# Editing a minibinder against GreA

The target was transcription elongation factor GreA from Armatimonadota.

Target sequence: MPKDEVILTVESKKKLEEELHRLRTVERARIAEAIRKARSYGDLSENFEYQAARREQAILNGKIAEIEAMLERAKVIEVEEKGWIDVGSKVTLVDASGKQIEYVIVDANSADPLNRRISYDSPIGQALLKRKAGEQVEVRLPNGRTVVYMIEDVSYS

Starting binder sequence: ESPMERARRINYDLDSLLAAYESTDDKEEKKEIKKEMKALKKEMKAHMKVLEGFPEADAKKAIKSFKKAIKVLEKIIAQ

In silico complex, binder last:
């Protein structure tokens, strides 16, 4: 089993901390005010605004707990040039037909498949980690295919 | 499997299907990959409905991402 740690870049951790701060302050205050106003409307057993506000409060608390747990488990890394593929690497691959594709390996919270930013823990990311330029790598694809790539270049973005 | 864990798995499948599509010039292979893209598009649409039940910011972000991905897949499939 992989470690219980979540690998994050400094930037991704900062973004999570900023979101946590926003949830603890702005959102918590907004929902508390909504509950206060809904209570002023009388019969609470039939007050859908009160029920909705309490539901939002529960969801907010759950989200806060999730981010807190993630930050507690976080292993923070700095992106640096190492000569091998790691989180932060820009990797140029060449397939058997000579076609070139470029990926950026990112942390778990930064994936963007449409822009070829792939998470280190994805199948493609796992196949590439710790490899160097000049190596061949075999990547299993979802249709049961295996594609062999030559790692042409490893740099940093 | 949580709703966000499933969203991540769908994204893994997306990046793999895009890689497979770009790695071949064989028309029969591309046709088969398009069938898988259609299946993934259906899975994305179904899972967006699940995510709509979670009005959290990260669920909304995943829905936006899936909408963009569906548009890209539709363009590829129509080719």
């Amino acid at each position: 089993m992989p470690k219980d740690e979540v690998i994050l870049t400094v930037e991704s951790k900062k973004k999570l901390e900023e979101e946590l701060h926003r949830l603890r302050t702005v959102e918590r205050a907004r929902i508390a005010e909504a509950i206060r106003k809904a209570r002023s409307y009388g019969d609470l057993s039939e007050n859908f605004e009160y029920q909705a506000a309490r539901r939002e409060q529960a969801i907010l608390n759950g989200k806060i707990a999730e981010i807190e747990a993630m930050l507690e488990r976080a292993k923070v890394i700095e992106v640096e040039e190492k000569g091998w593929i790691d989180v932060g690497s820009k990797v140029t691959l060449v397939d058997a037909s000579g076609k070139q594709i470029e990926y950026v390996i990112v942390d778990a919270n930064s994936a963007d498949p449409l822009n070829r930013r792939i998470s280190y823990d994805s199948p493609i990311g796992q196949a590439l980690l710790k490899r160097k330029a000049g190596e061949q790598v075999e990547v299993r694809l979802p249709n049961g295919r295996t594609v062999v790539y030559m790692i042409e270049d490893v740099s940093y973005s | 499997e949580s709703p966000m864990e499933r969203a991540r798995r769908i994204n893994y499948d997306l990046d793999s299907l895009l890689a497979a599509y770009e790695s071949t010039d064989d028309k029969e292979e591309k046709k088969e990959i398009k069938k898988e893209m259609k299946a993934l598009k259906k899975e994305m649409k179904a899972h967006m409905k699940v995510l709509e039940g979670f009005p959290e910011a990260d669920a909304k972000k995943a829905i936006k991402s899936f909408k963009k991905a569906i548009k890209v897949l539709e363009k590829i499939i129509a080719q």

None of these binders was made or tested, so structures and outcomes alike are predictions.

## Leu17 to Phe, Leu18 to Ala, Asp58 to Arg, Val72 to Pro

With these four edits, the binder ranked far worse than the start, which remained the working design. No reliable pose emerged, so we can only infer why. Binder Asp58 had formed a salt bridge with target Lys63, which arginine would repel, and proline could have disrupted helix 3 where Val72 met target Leu114.

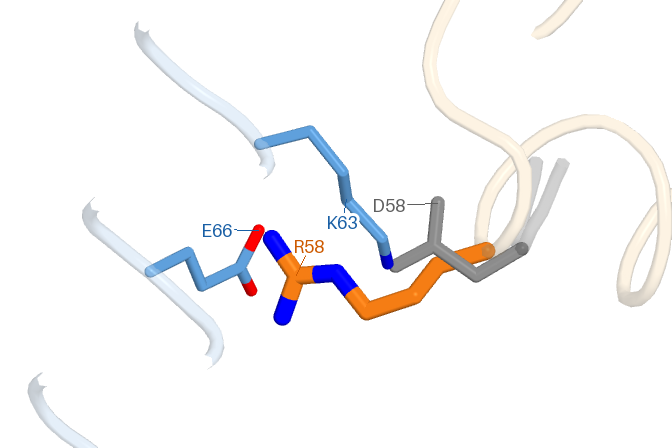
Asp58 to Arg is overlaid on the earlier pose near target Lys63 and Glu66, with the old side chain gray, the new orange and target residues blue. Each close-up shows one of several predicted models, with close polar atoms joined by dashes; the text goes by what most predictions agree on, which may be fewer bonds.

## Ser23 to Glu

This edit alone gave a much poorer predicted binder that could not be placed confidently. Ser23, in binder helix 1, had rested against target Val147, a nonpolar neighbor that probably suited a longer, charged side chain badly.

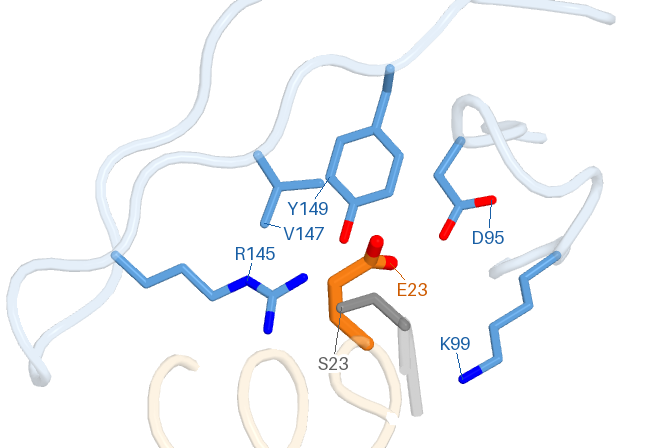
Ser23 to Glu is shown near target Asp95, Lys99 and Val147.

## Leu14 to Phe, Pro55 to Arg

The pair underperformed badly in silico, leaving the pose uncertain. Binder Leu14 had leaned on target Pro113, while Pro55, in a loop, had grazed target Ile59. Added bulk or lost loop rigidity might have been responsible.

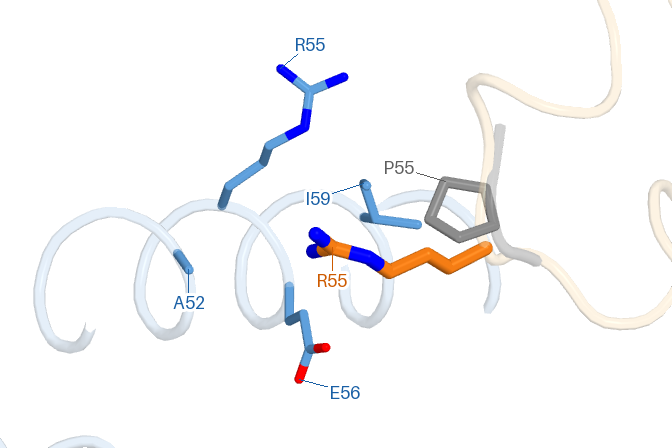
Pro55 to Arg is overlaid on the earlier pose near target Arg55 and Ile59.

## Ser16 to Ile, Ile33 to Glu

This design was far inferior by the score and lacked a dependable pose. Binder Ser16 had sat against target Pro142, perhaps leaving little room for branched isoleucine. Ile33, in binder helix 2, had only brushed target Arg145, though its edit may also have mattered.

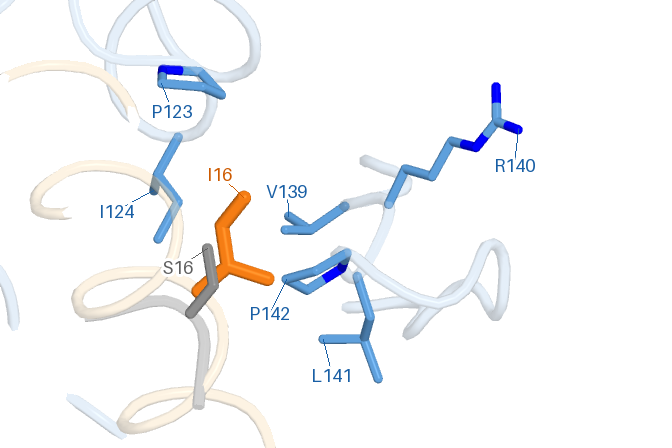
Ser16 to Ile appears beside target Leu141 and Pro142.

## Tyr12 to Trp

Tryptophan made a better predicted binder, and this became the working design. In binder helix 1, both rings lay against target Asp121, Ser122 and Pro123, but tyrosine's hydrogen bond to Asp121 disappeared. The broader ring presumably covered this patch well enough to outweigh that loss.

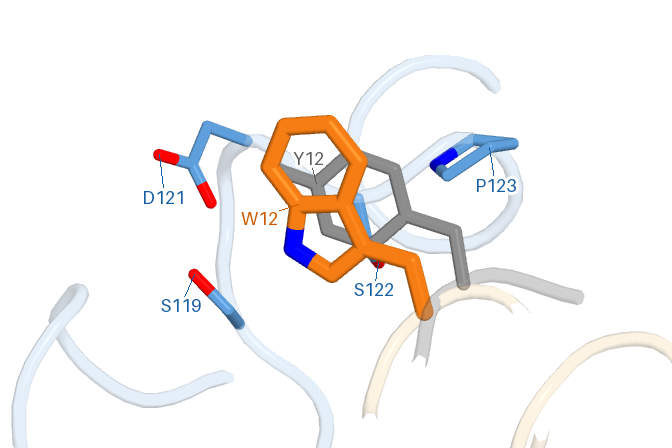
Tyr12 to Trp faces target Asp121, Ser122 and Pro123.

## Lys60 to Asp

This charge reversal ranked worse than the working design and was set aside. Neither side chain, in binder helix 3, held a steady target contact. Elsewhere, binder Phe54 lost target Ile59 and binder Ser16 gained target Leu141, but the contacts offered no direct explanation.

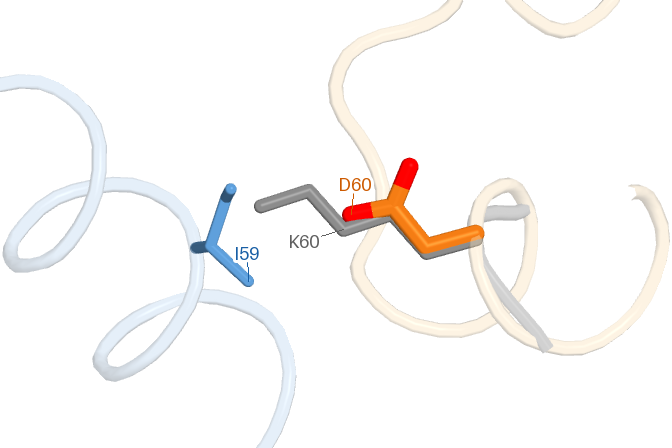
Lys60 to Asp is shown with target Ile59, the old binder overlaid on the new pose.

## Ser16 to Glu, Ala19 to Gly, Lys68 to Asn, Val72 to Ile

Together, these edits were expected to hurt greatly. Binder residue 16 traded target Pro142 for Ile124 and Val139, putting a charge against nonpolar side chains, and binder Ser23 lost target Val147. Burying charge could have been costly, and glycine may have loosened helix 1. The other two positions kept their contacts.

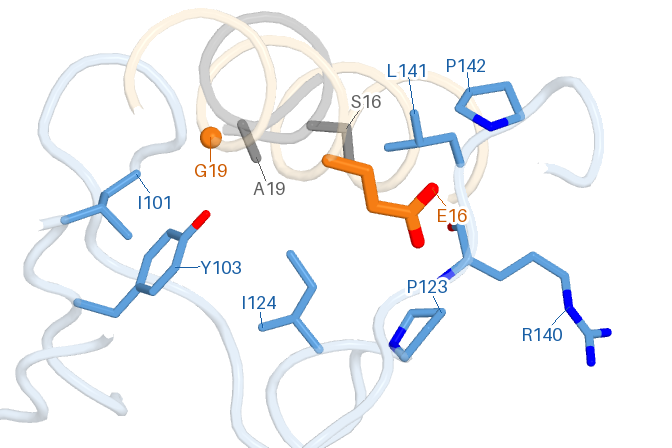
Ser16 to Glu and Ala19 to Gly appear near target Tyr103, Ile124 and Pro142.

## Trp12 to Asn, Ala19 to Met, Phe54 to Glu, Glu56 to Gln

This combination ranked about level, so the working design stayed. Where alanine had hardly reached, binder Met19 nestled among target Tyr103, Ile124, Val139, Leu141 and Tyr149. Meanwhile, binder positions 12, 54 and 56 let go of target Asp121, Ile59 and Lys63, respectively. Filling a hydrophobic pocket may have offset those losses.

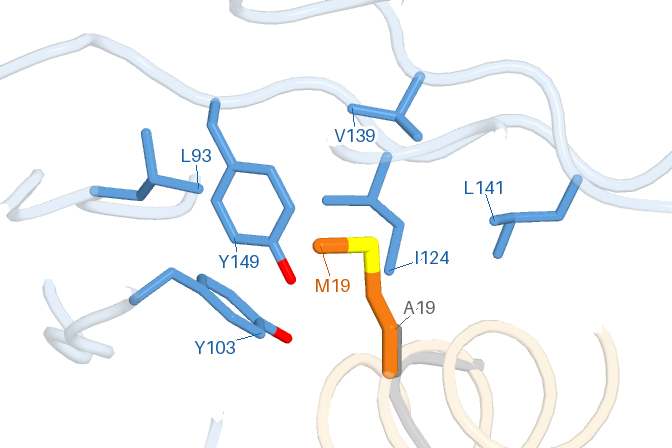
Ala19 to Met is shown among target Tyr103, Ile124, Leu141 and Tyr149.

## Glu1 to Pro, Asn11 to Gln

The result was a far poorer predicted binder, and here the contacts did not tell us why. The binder's first residue had no stable contact in either form, and Gln11 met target Pro113 as asparagine had.

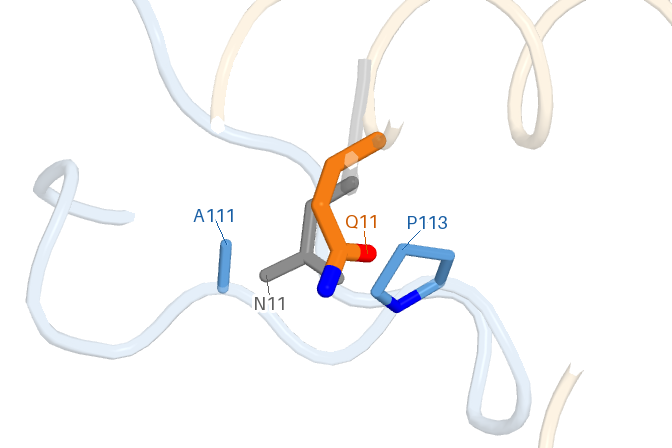
Asn11 to Gln lies beside target Ala111 and Pro113.

## Asp15 to Ala, Asp58 to Leu, Lys60 to Asp, Lys68 to Ala

This design outperformed the working design in silico and replaced it. Binder Ala15 kept target Pro113 while losing Ile118, and binder Leu58 reached target Leu23 and Lys63, where aspartate had only skimmed Leu16. Binder Ser2 and Met4 also gained target Glu66.

Removing charge beside nonpolar surfaces plausibly helped, although no edit could be credited alone. Notice that Asp60, unfavorable by itself earlier, was carried forward too.

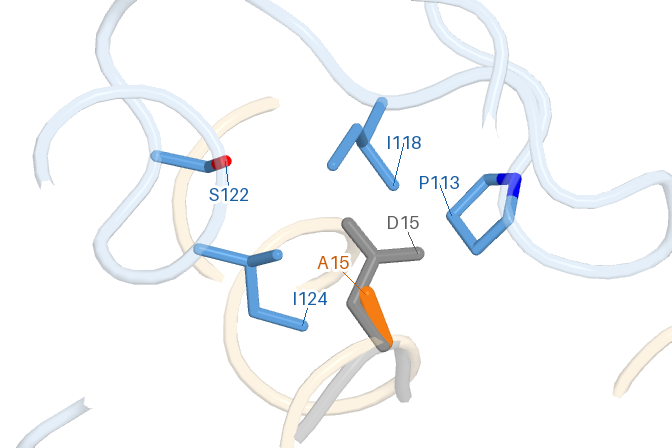
Asp15 to Ala appears near target Pro113, Ile118 and Ile124.

## Gly53 to Met

Methionine left the ranking essentially unchanged and was not kept. At the end of binder helix 2, it merely grazed target Ile59, just as glycine had.

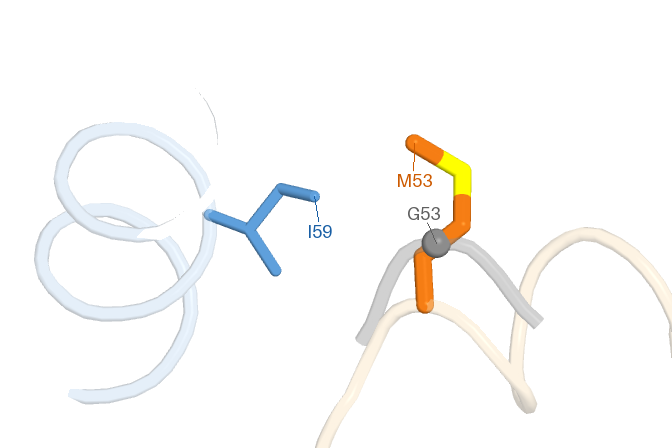
Gly53 to Met is shown beside target Ile59.

## Ser16 to Trp, Thr24 to Glu

These edits ranked far worse. Binder residue 16 moved from target Pro142 to Leu141, and residue 24 lost its light touch on target Lys99. The pose shifted, giving binder Arg8 a salt bridge to target Asp121 but pulling binder Ser2 and Met4 off target Glu66. Tryptophan was possibly too bulky here.

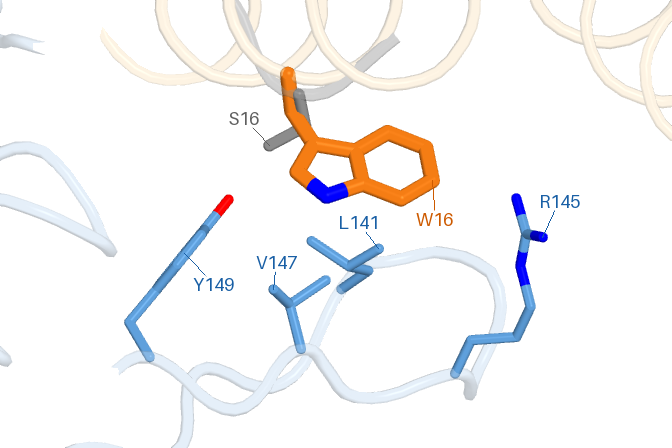
Ser16 to Trp appears near target Leu141 and Arg145, the old binder overlaid on the new pose.

## Leu14 to Met, Ala15 to Phe, Phe54 to Ile, Ala69 to Phe

By the score, this set was greatly inferior, with no trustworthy pose. Binder Leu14 and Ala15 had both fitted against target Pro113, so a ring at 15 might have crowded that loop. Binder Phe54's packing against target Ile59 and Lys63 was also at risk.

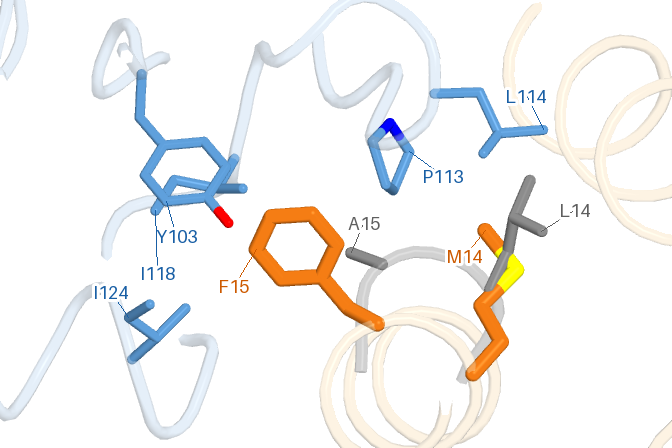
Ala15 to Phe and Leu14 to Met are drawn with target Pro113, Leu114 and Ile118.

## Glu22 to His

Histidine was expected neither to help nor to hurt, and glutamate stayed. This helix 1 position exchanged a salt bridge to target Arg116 for packing against target Lys99 and Ile101, perhaps an even trade. Its backbone hydrogen bond to Lys99 survived.

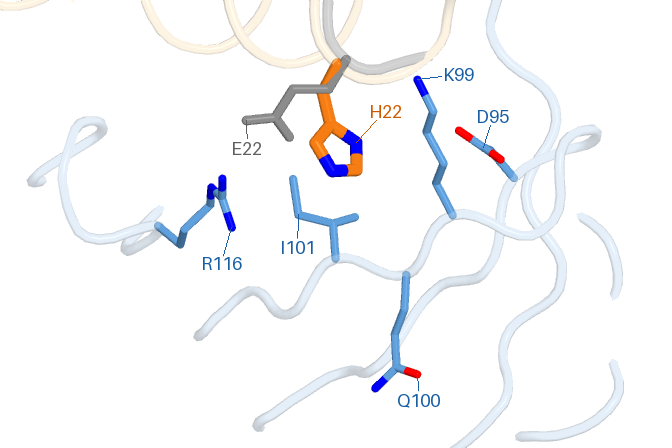
Glu22 to His sits near target Lys99, Ile101 and Arg116.

## Thr24 to Phe, Ile33 to Val, Glu36 to Ala, Pro55 to Leu

This design underperformed severely in silico, and its placement was unresolved. Binder Glu36, in helix 2, had made a hydrogen bond to target Asn143 and a salt bridge to target Arg145. Alanine's side chain could supply neither, making it a reasonable suspect, since the other positions had only marginal contacts.

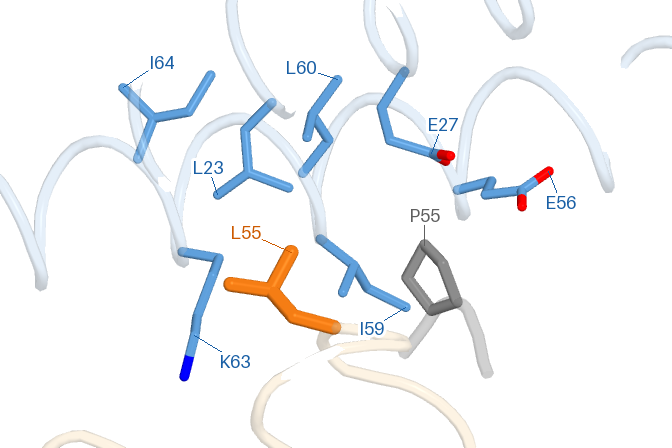
Pro55 to Leu is overlaid on the earlier pose near target Glu27, Glu56 and Ile59.

## Pro3 to His, Leu14 to Asn

The pair produced a much poorer predicted binder without a convincing pose. Binder Pro3 had scarcely touched target Glu66, but Leu14 had covered target Pro113 and Leu114. Polar asparagine probably matched that greasy surface less well.

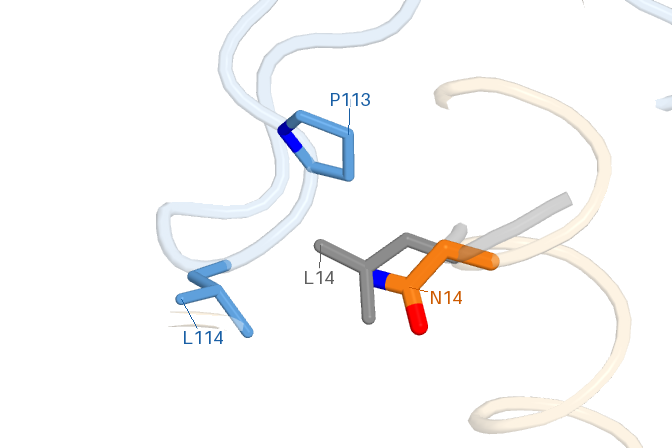
Leu14 to Asn is shown with target Pro113 and Leu114.

## Pro3 to Val, Ala20 to Ser, Asp25 to Tyr, Val72 to Ile

This group ranked worse. Binder Ser20 gained a hydrogen bond to target Asn143, but loop residue 25 swapped its salt bridge with target Lys99 for simple packing. That loss, with contacts shed by binder Ser2 and Met4, may have outweighed the gain.

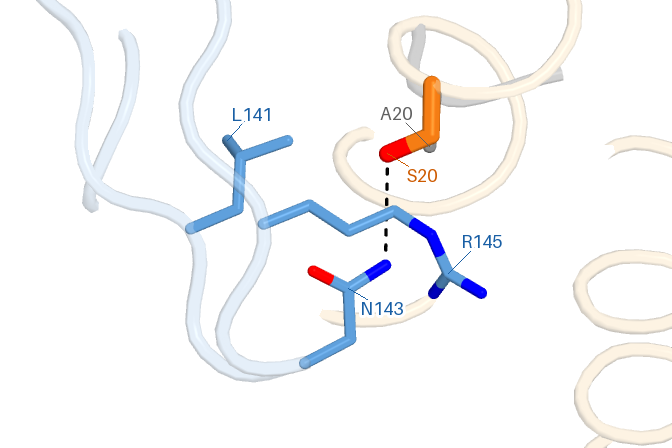
Ala20 to Ser appears near target Leu141, Asn143 and Arg145.

## Glu56 to Ser, Ala57 to Tyr

This pair was superior by the score and joined the working design. In binder helix 3, Ala57 had only brushed target Glu19 and Arg22. Tyrosine settled against target Leu16, Glu19 and Ile67, with a backbone hydrogen bond to Glu66. Binder Ser56 made only glancing contacts, and binder Ser2 lost target Glu66. The ring's packing seemed the likelier contributor, though the edits were never separated.

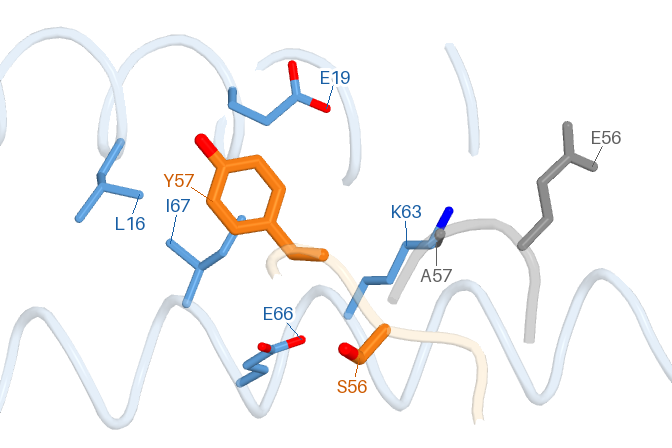
Ala57 to Tyr and Glu56 to Ser appear near target Leu16, Glu66 and Ile67, the old binder overlaid on the new pose.

## The retained edits and what GreA wants

That design was the best overall, ranking far better than the start, with a confidently predicted interface. It carried Trp12, Ala15, Ser56, Tyr57, Leu58, Asp60 and Ala68.

Final binder sequence: ESPMERARRINWDLASLLAAYESTDDKEEKKEIKKEMKALKKEMKAHMKVLEGFPSYLADKAIKSFKAAIKVLEKIIAQ

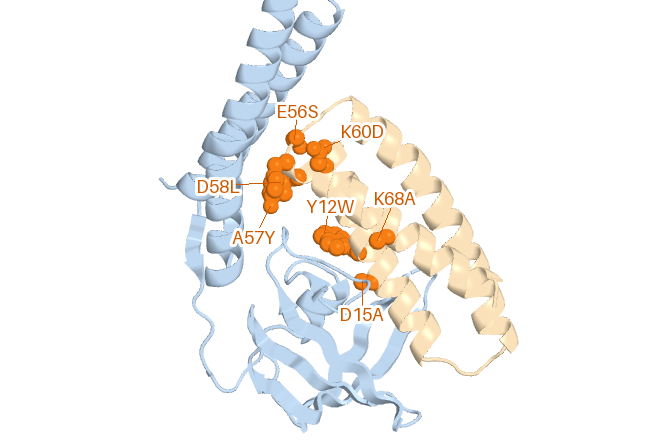
The final complex shows the target in pale blue, the binder in pale orange and the side chains changed from the start as orange spheres.

So what did the predictions favor? Along binder helix 1, they favored tryptophan at 12 against target residues 121 to 123, the only gain isolated to one edit. Nonpolar Leu14, Ala15 and Leu18 covered target Pro113 and Leu114, while small serines at 16 and 23 fitted against target Pro142 and Val147. In helix 3, the favored binder placed aromatic Tyr57 against target Leu16 and Ile67, Leu58 against target Met70, and Val72 against target Leu114.

Complementary charges surrounded that packing: binder Arg8 with target Asp121, binder Asp25 with target Lys99, binder Glu29 and Glu36 with target Arg145, and binder Asp60 with target Lys63.

The predictions argued most directly against glutamate at binder position 23. More tentatively, because those edits came in groups, they disfavored enlarging Ser16, replacing Leu14 or Val72, and removing the acids at 25 and 36.